Q: The target is an XRE family transcriptional regulator from Alphaproteobacteria: MILRERIAKNLRRLRHATGLSQEELADRADVNRNYVGMLEREEHAATIDMLEKLAAVLEVDPIEFFRKDD

The starting binder is an antibody Fv: VH: EVQLVESGGGLVQPGGSLRLSCAASGFTFSKHFMNWVRQAPGKGLEWVGEIKSKTISYTTHYAESVKGRFTISRDDSKNSLYLQMNSLKTEDTAVYYCARGLGVDPDSEDDDRDKGPWGQGTTVTVSS VL: DIVMTQTPLSLSVTPGQPASISCKSSQSLVDGHGFISLNWVLQKPGQSPQRLIYEVSYRLSGVPDRFSGSGSGTDFTLKISRVEAEDVGVYYCMQDRDGVTFGQGTKLEIK

Folding the sequences together gives this model.
Amino acid sequence: MILRERIAKNLRRLRHATGLSQEELADRADVNRNYVGMLEREEHAATIDMLEKLAAVLEVDPIEFFRKDD
Amino acid sequence: EVQLVESGGGLVQPGGSLRLSCAASGFTFSKHFMNWVRQAPGKGLEWVGEIKSKTISYTTHYAESVKGRFTISRDDSKNSLYLQMNSLKTEDTAVYYCARGLGVDPDSEDDDRDKGPWGQGTTVTVSS
Amino acid sequence: DIVMTQTPLSLSVTPGQPASISCKSSQSLVDGHGFISLNWVLQKPGQSPQRLIYEVSYRLSGVPDRFSGSGSGTDFTLKISRVEAEDVGVYYCMQDRDGVTFGQGTKLEIK
Repeated sequence: MILRERIAKNLRRLRHATGLSQEELADRADVNRNYVGMLEREEHAATIDMLEKLAAVLEVDPIEFFRKDD
Repeated sequence: EVQLVESGGGLVQPGGSLRLSCAASGFTFSKHFMNWVRQAPGKGLEWVGEIKSKTISYTTHYAESVKGRFTISRDDSKNSLYLQMNSLKTEDTAVYYCARGLGVDPDSEDDDRDKGPWGQGTTVTVSS
Repeated sequence: DIVMTQTPLSLSVTPGQPASISCKSSQSLVDGHGFISLNWVLQKPGQSPQRLIYEVSYRLSGVPDRFSGSGSGTDFTLKISRVEAEDVGVYYCMQDRDGVTFGQGTKLEIK
């Protein structure tokens, strides 16, 4: 399973749980407005530093981005 | 279907004021950042400013050409975006468009509510 | 403000021929995370603007693959591999790194 796909699925799930739009999450994380959408479409690789920034906004442990499907 | 309808344009003298409105429908207005963009006759596009969502405390940003004279506000309960224009100059003569987040990809499943069309625009003419 | 400069300002192309539009920014559009805040917008005659490309090279859904964007730093290019009649209009580059600014626009016409 490709890590980009796994991160994309988990990011979407975790973001949905907060009710934040892609643009709102990106703004709260202080990254470009298109960044979250690009990750969820598997168009960019996330750095470890970026996953920490997103996890802080989402109030989760960064390991959650790597969870396998049920 | 997503619709953005601007209104409130008209003829005004330099130094005057005018308030534009944009009525939104077909999407969850409160989740989106909103923009004003203008186009002077025969000229290119010029961004006027942006207002963010409630989650981002409705923070606003303005182009230098309008800072201090224009104020963007929104009423999420009425799905409406506003532009208060004060101390108008002849250079402010333009068609004013409202638009959802510029540069945001509309294909996201959660954000894909057809972000495509901007409004049709409302014309502001500032002349002495 | 970041100034965006487009060349040419007008372009007349025979159908089926390529077109190329240059955009230069007054400062780097690369942020601290490696993102490049450069976009392309098209305004067809009598229509309001529509988004084409974001983050230099990523086409929005429904944009034909004959449109391609490239560049880095301060120098960017939009190419249309084979111009069609439906491609007429004014093309703008747009930065969203610090506020939003547009280039002057490039009017594309069919010869």

Where do they meet?

A: Every structure and outcome here is computed, with no binder made or measured. Numbering runs sequentially along each chain, not by an antibody scheme.

The heavy chain covers an acidic target helix. Heavy F33 lies against target E23, E24 and D27, heavy K52 forms a salt bridge with D27, and heavy S53 hydrogen-bonds to E24. Light F35 rests among target N32, N34, Y35, M38 and H44, while heavy E50 and light D96 both pair with target R33.

Q: What do heavy S30F in CDR-H1 and heavy D110K in CDR-H3 do?

A: The pair is predicted to be neutral and is not kept. Heavy residue 30 only grazes target E24 as either serine or phenylalanine, and heavy residue 110 finds no steady partner with either charge.

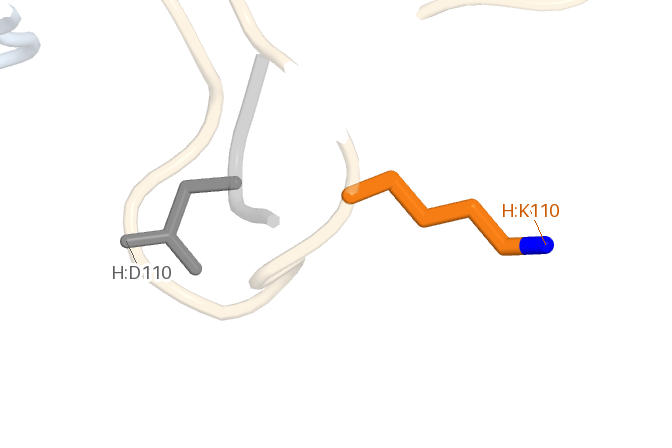
Heavy D110K, with the old binder overlaid on the new pose, the old side chain gray and the new orange; target residues, blue in close-ups, are too distant to appear. These views use one predicted model apiece and draw its polar contacts as dashes; the text goes by what most predictions agree on, which may be fewer bonds.

Q: And heavy I56N in CDR-H2 with light S37Q in CDR-L1?

A: Computed binding stays about level, so the start remains the working design. Heavy N56 gives up isoleucine's contact with target R28 but hydrogen-bonds to D27 and the E24 backbone. Light Q37 leans on target N32, where serine makes a hydrogen bond. The gains and losses may offset each other.

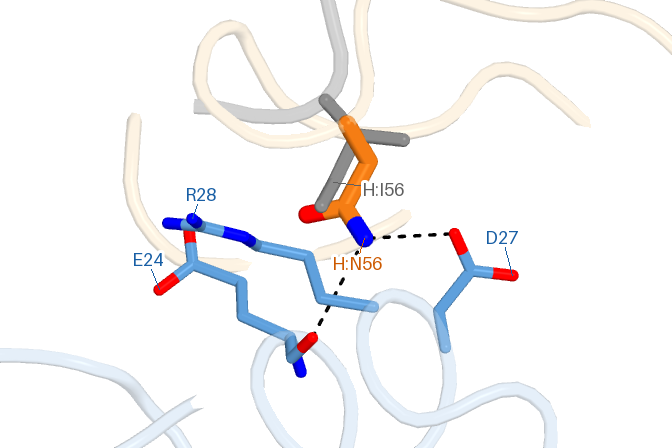
Heavy I56N beside target E24, D27 and R28.

Q: What about heavy I56Y with heavy S108E in CDR-H3?

A: This design is a far poorer predicted binder and is dropped. In the working design, heavy I56 sits against target E24, D27 and R28, and heavy S108 skims R15, Q22 and E40. The mutant cannot be placed reliably on the target, so its contacts offer no explanation.

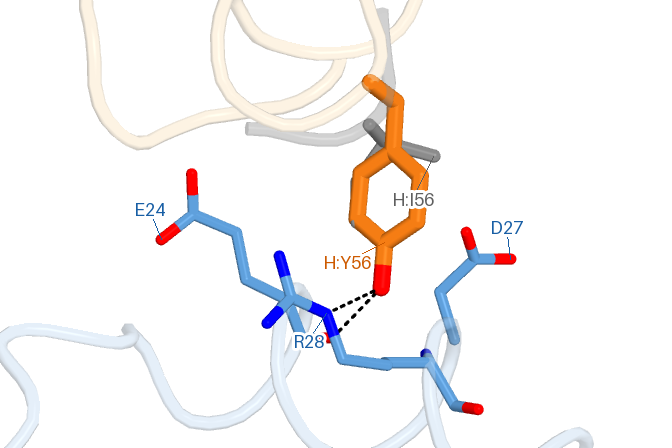
Heavy I56Y with target E24, D27 and R28.

Q: How do heavy G101D and L102F, neighbours in CDR-H3, fare?

A: They make little difference by the score, and the working design stands. Heavy F102 rests more fully on target R33 than leucine does, while heavy residue 101 trades a faint touch on E23 for one on R33.

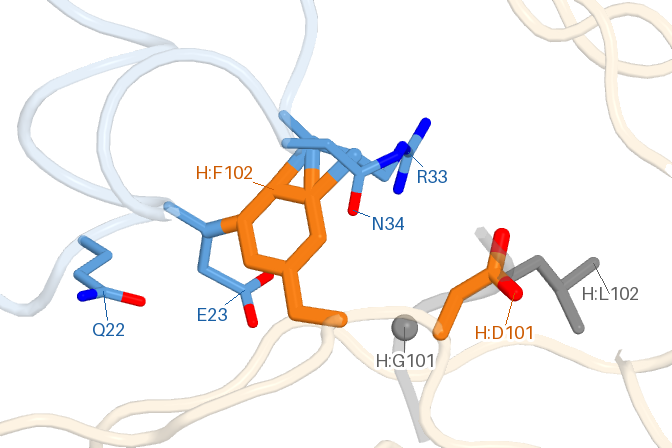
Heavy G101D and L102F near target Q22, E23, R33 and N34, with the old binder overlaid on the new pose.

Q: What happens with heavy E109A in CDR-H3 and light F35M in CDR-L1?

A: Computed binding goes up, and both enter the working design. Light M35 keeps phenylalanine's target neighbours, and heavy A109 loses a marginal contact with target R12. Elsewhere in CDR-H3, the heavy G103 backbone now hydrogen-bonds to target E23, heavy V104 meets R41 and heavy P106 meets Q22. Flexible methionine may fit better, or the heavy loop may settle differently without its glutamate; the effects cannot be separated.

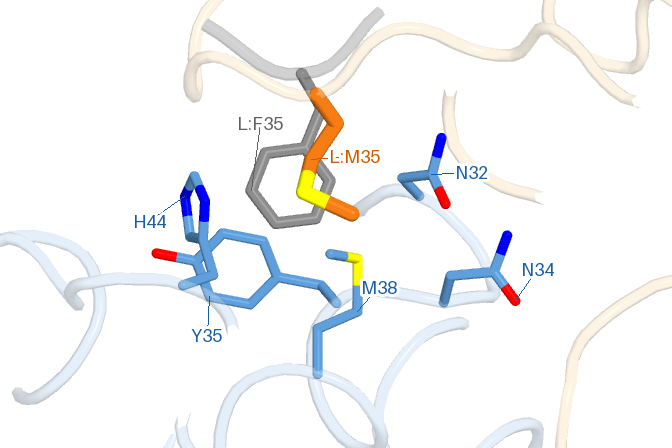
Light F35M among target N32, N34, Y35, M38 and H44.

Q: Suppose heavy I56Y is paired with heavy V104A?

A: That is predicted to be strongly deleterious, and neither is kept. Beforehand, heavy I56 touches target D27 and heavy V104 touches R41; afterwards there is no trustworthy arrangement to inspect. Both designs with heavy Y56 fall sharply, which suggests its ring is too bulky beside the helix, though it never appears alone.

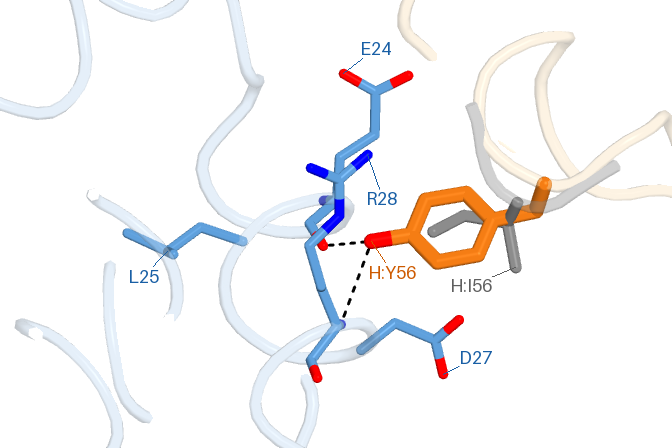
Heavy I56Y with target E24, L25, D27 and R28.

Q: And heavy L102F by itself?

A: It is predicted to be neutral, so leucine stays. Here leucine lies against target R33, whereas phenylalanine only brushes E23 and R33. Close packing at this position seems to matter little.

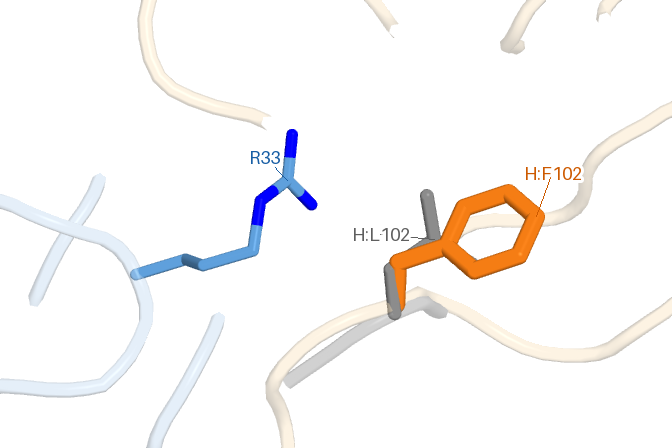
Heavy L102F beside target R33.

Q: What comes of heavy E50W in CDR-H2 with light M35I?

A: The design is inferior by the score and is set aside. Heavy W50 still touches target R33 and removes a like-charge pairing with E23, but it forfeits the R33 salt bridge. Light I35, branched and shorter than methionine, no longer reaches target N34 or M38. Despite some new contacts elsewhere, heavy V104 also loses target R41, and heavy D107 loses a salt bridge with R15. Either mutation could be responsible.

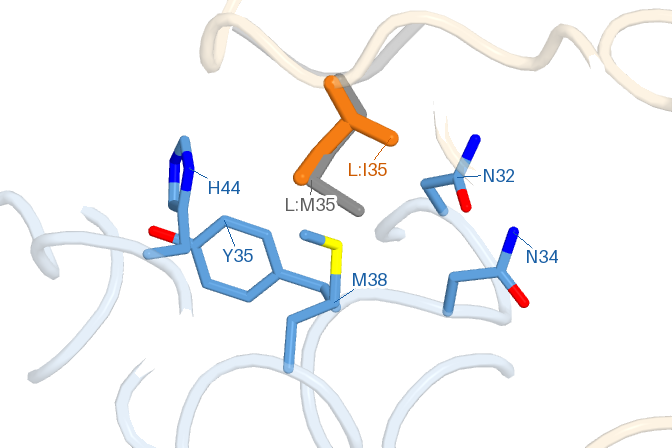
Light M35I among target N32, N34, Y35, M38 and H44.

Q: How about heavy S53H with heavy G101H?

A: Computed binding goes down steeply, and the working design is unchanged. Heavy S53 hydrogen-bonds to target E24, and heavy G101 lies just within reach of E23. Histidines might crowd these spots, but the mutant's placement is too uncertain to show it.

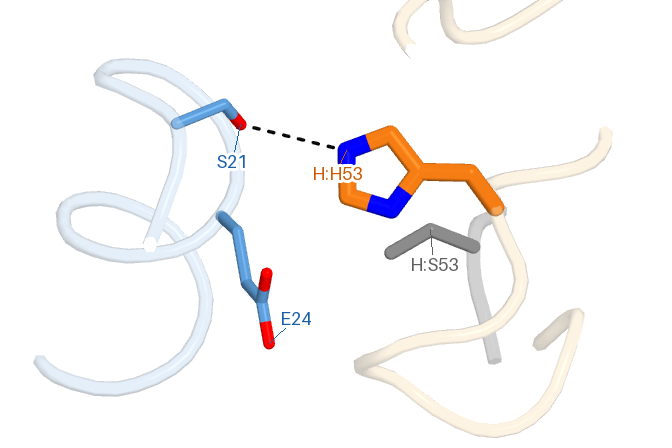
Heavy S53H near target S21 and E24.

Q: What if heavy T55A in CDR-H2 accompanies heavy L102F?

A: This is a better predicted binder and becomes the working design. Threonine only skirts target L20, E24 and R28, whereas heavy A55 nestles against E24 and hydrogen-bonds to R28 through its backbone. Heavy I56 also regains contact with E24. Heavy F102 stays loosely near target E23, R33 and N34. Since L102F alone is neutral, alanine is the likelier cause, perhaps because a smaller side chain lets the loop approach the helix.

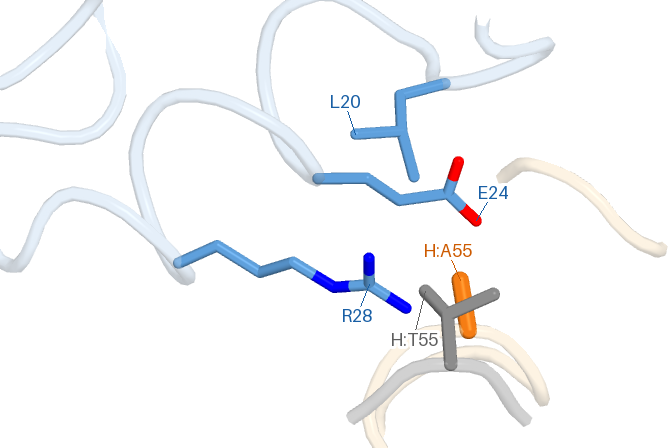
Heavy T55A with target L20, E24 and R28.

Q: And heavy K52Q in CDR-H2 with light G34S in CDR-L1?

A: Together they are predicted to be deleterious and are not carried forward. Heavy Q52 offers target D27 only a hydrogen bond in place of lysine's salt bridge and packing. Light residue 34 grazes target H44 either way, so the lost charge pair is the more plausible explanation.

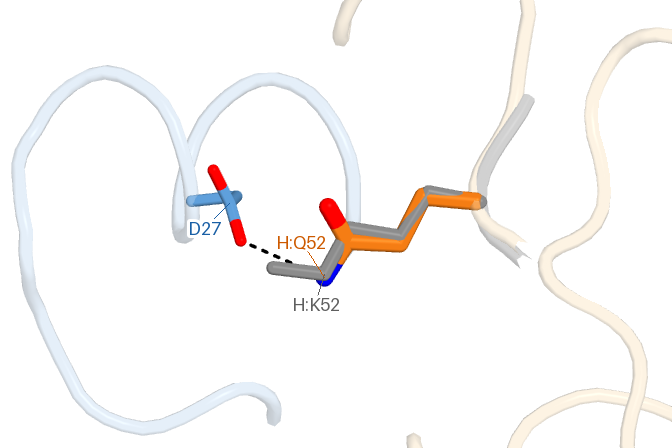
Heavy K52Q beside target D27.

Q: What does heavy P106S in CDR-H3 do?

A: It is superior by the score and joins the working design. Proline simply rests on target Q22. Serine hydrogen-bonds to Q22 through both backbone and side chain, and also bonds to and lies against R41. Nearby, heavy D107 gains a hydrogen bond to target H16, though it nears the like-charged E40. Serine has a hydroxyl and a backbone NH that proline lacks, which probably suits this polar patch.

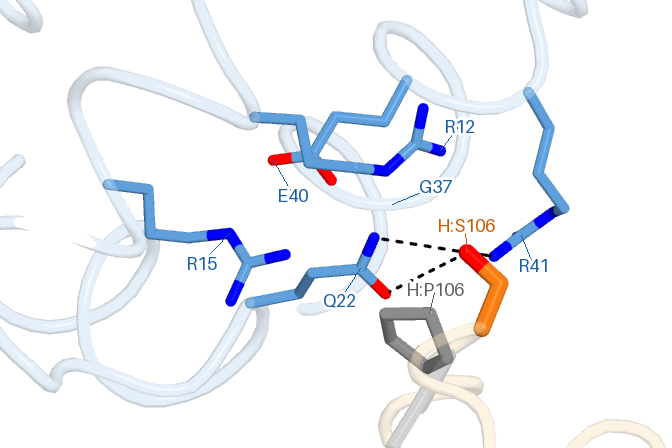
Heavy P106S among target R15, Q22, E40 and R41.

Q: How does heavy K31H in CDR-H1 compare?

A: Computed binding holds steady, so lysine stays. Histidine preserves the hydrogen bond to the target G19 backbone and adds others to S21 and E24. The contacts do not explain why these additions bring no gain.

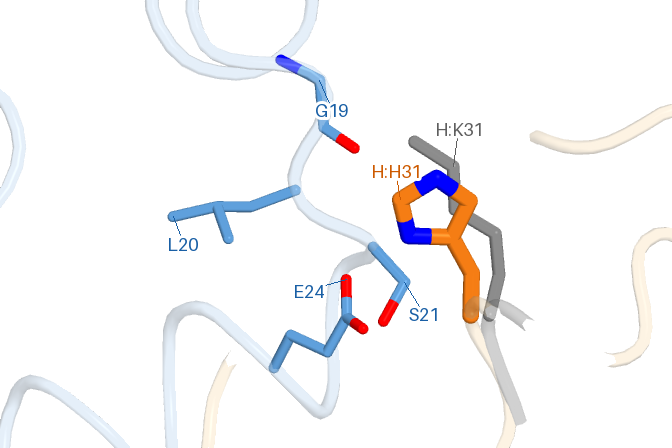
Heavy K31H with target G19, L20, S21 and E24.

Q: And light G34H?

A: It is about equal by the score and is left out. Like glycine, histidine scarcely reaches target H44, so the added ring appears to find little to engage.

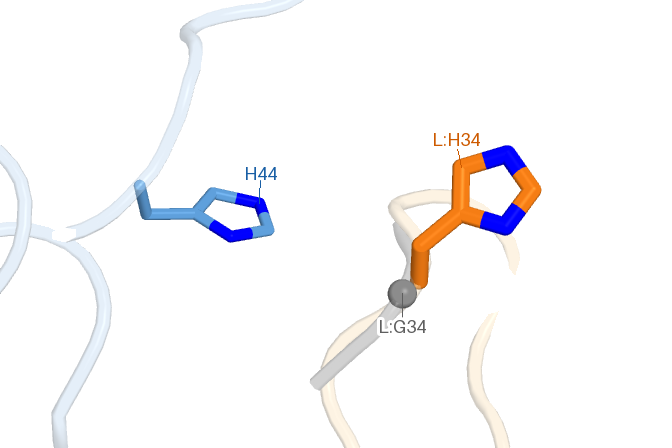
Light G34H near target H44.

Q: What about heavy I56N on its own?

A: The mutation is predicted to be neutral, and isoleucine remains. Asparagine again exchanges contact with target R28 for hydrogen bonds to D27 and the E24 backbone. Size seems to matter more here than polarity.

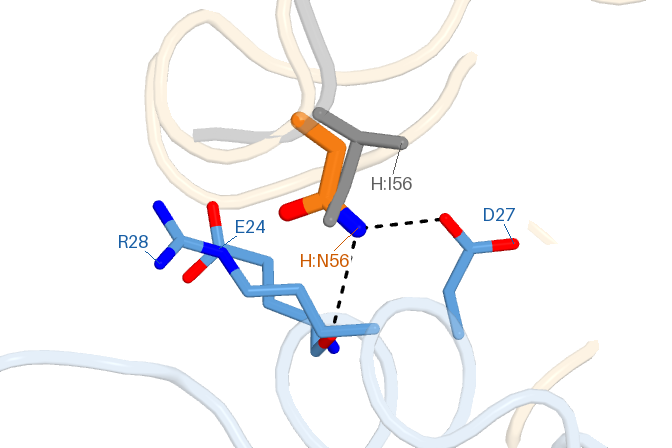
Heavy I56N against target E24, D27 and R28.

Q: Which design is best overall?

A: The one with heavy T55A, L102F, P106S and E109A plus light F35M. It is a far better predicted binder than the start, and its interface is modelled with confidence.

Its sequence is: VH: EVQLVESGGGLVQPGGSLRLSCAASGFTFSKHFMNWVRQAPGKGLEWVGEIKSKAISYTTHYAESVKGRFTISRDDSKNSLYLQMNSLKTEDTAVYYCARGFGVDSDSADDDRDKGPWGQGTTVTVSS VL: DIVMTQTPLSLSVTPGQPASISCKSSQSLVDGHGMISLNWVLQKPGQSPQRLIYEVSYRLSGVPDRFSGSGSGTDFTLKISRVEAEDVGVYYCMQDRDGVTFGQGTKLEIK

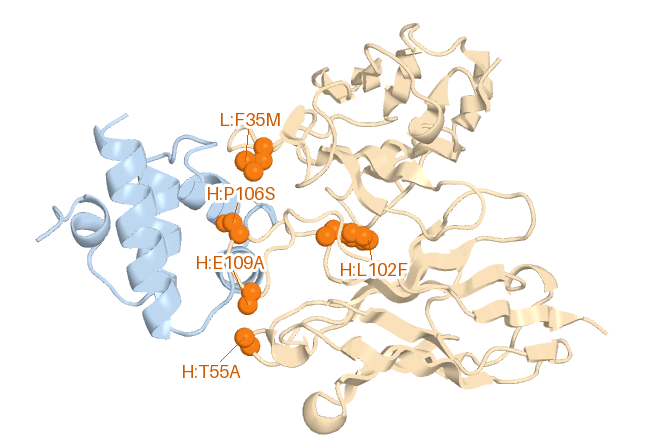
The whole final complex, with the target pale blue, the binder pale orange and side chains that differ from the start as orange spheres.

Q: So what does this target want from a binder?

A: Along the acidic helix, where heavy F33 packs, the predictions favor a positive charge at heavy 52, small residues at heavy 53 and 55, and a medium side chain at heavy 56. Facing target Q22 and R41, they favor a small hydrogen-bonding residue at heavy 106. The best design also has flexible methionine at light 35, light Y54 and Y58 against target M38 and E43, and light D96 paired with R33.

The predictions argue against tyrosine at heavy 56, histidines at heavy 53 and 101 together, heavy W50 with light I35, and losing the heavy K52 charge, though each warning rests on paired mutations. Larger side chains at the fringe, such as heavy 30 or light 34, bring no predicted benefit.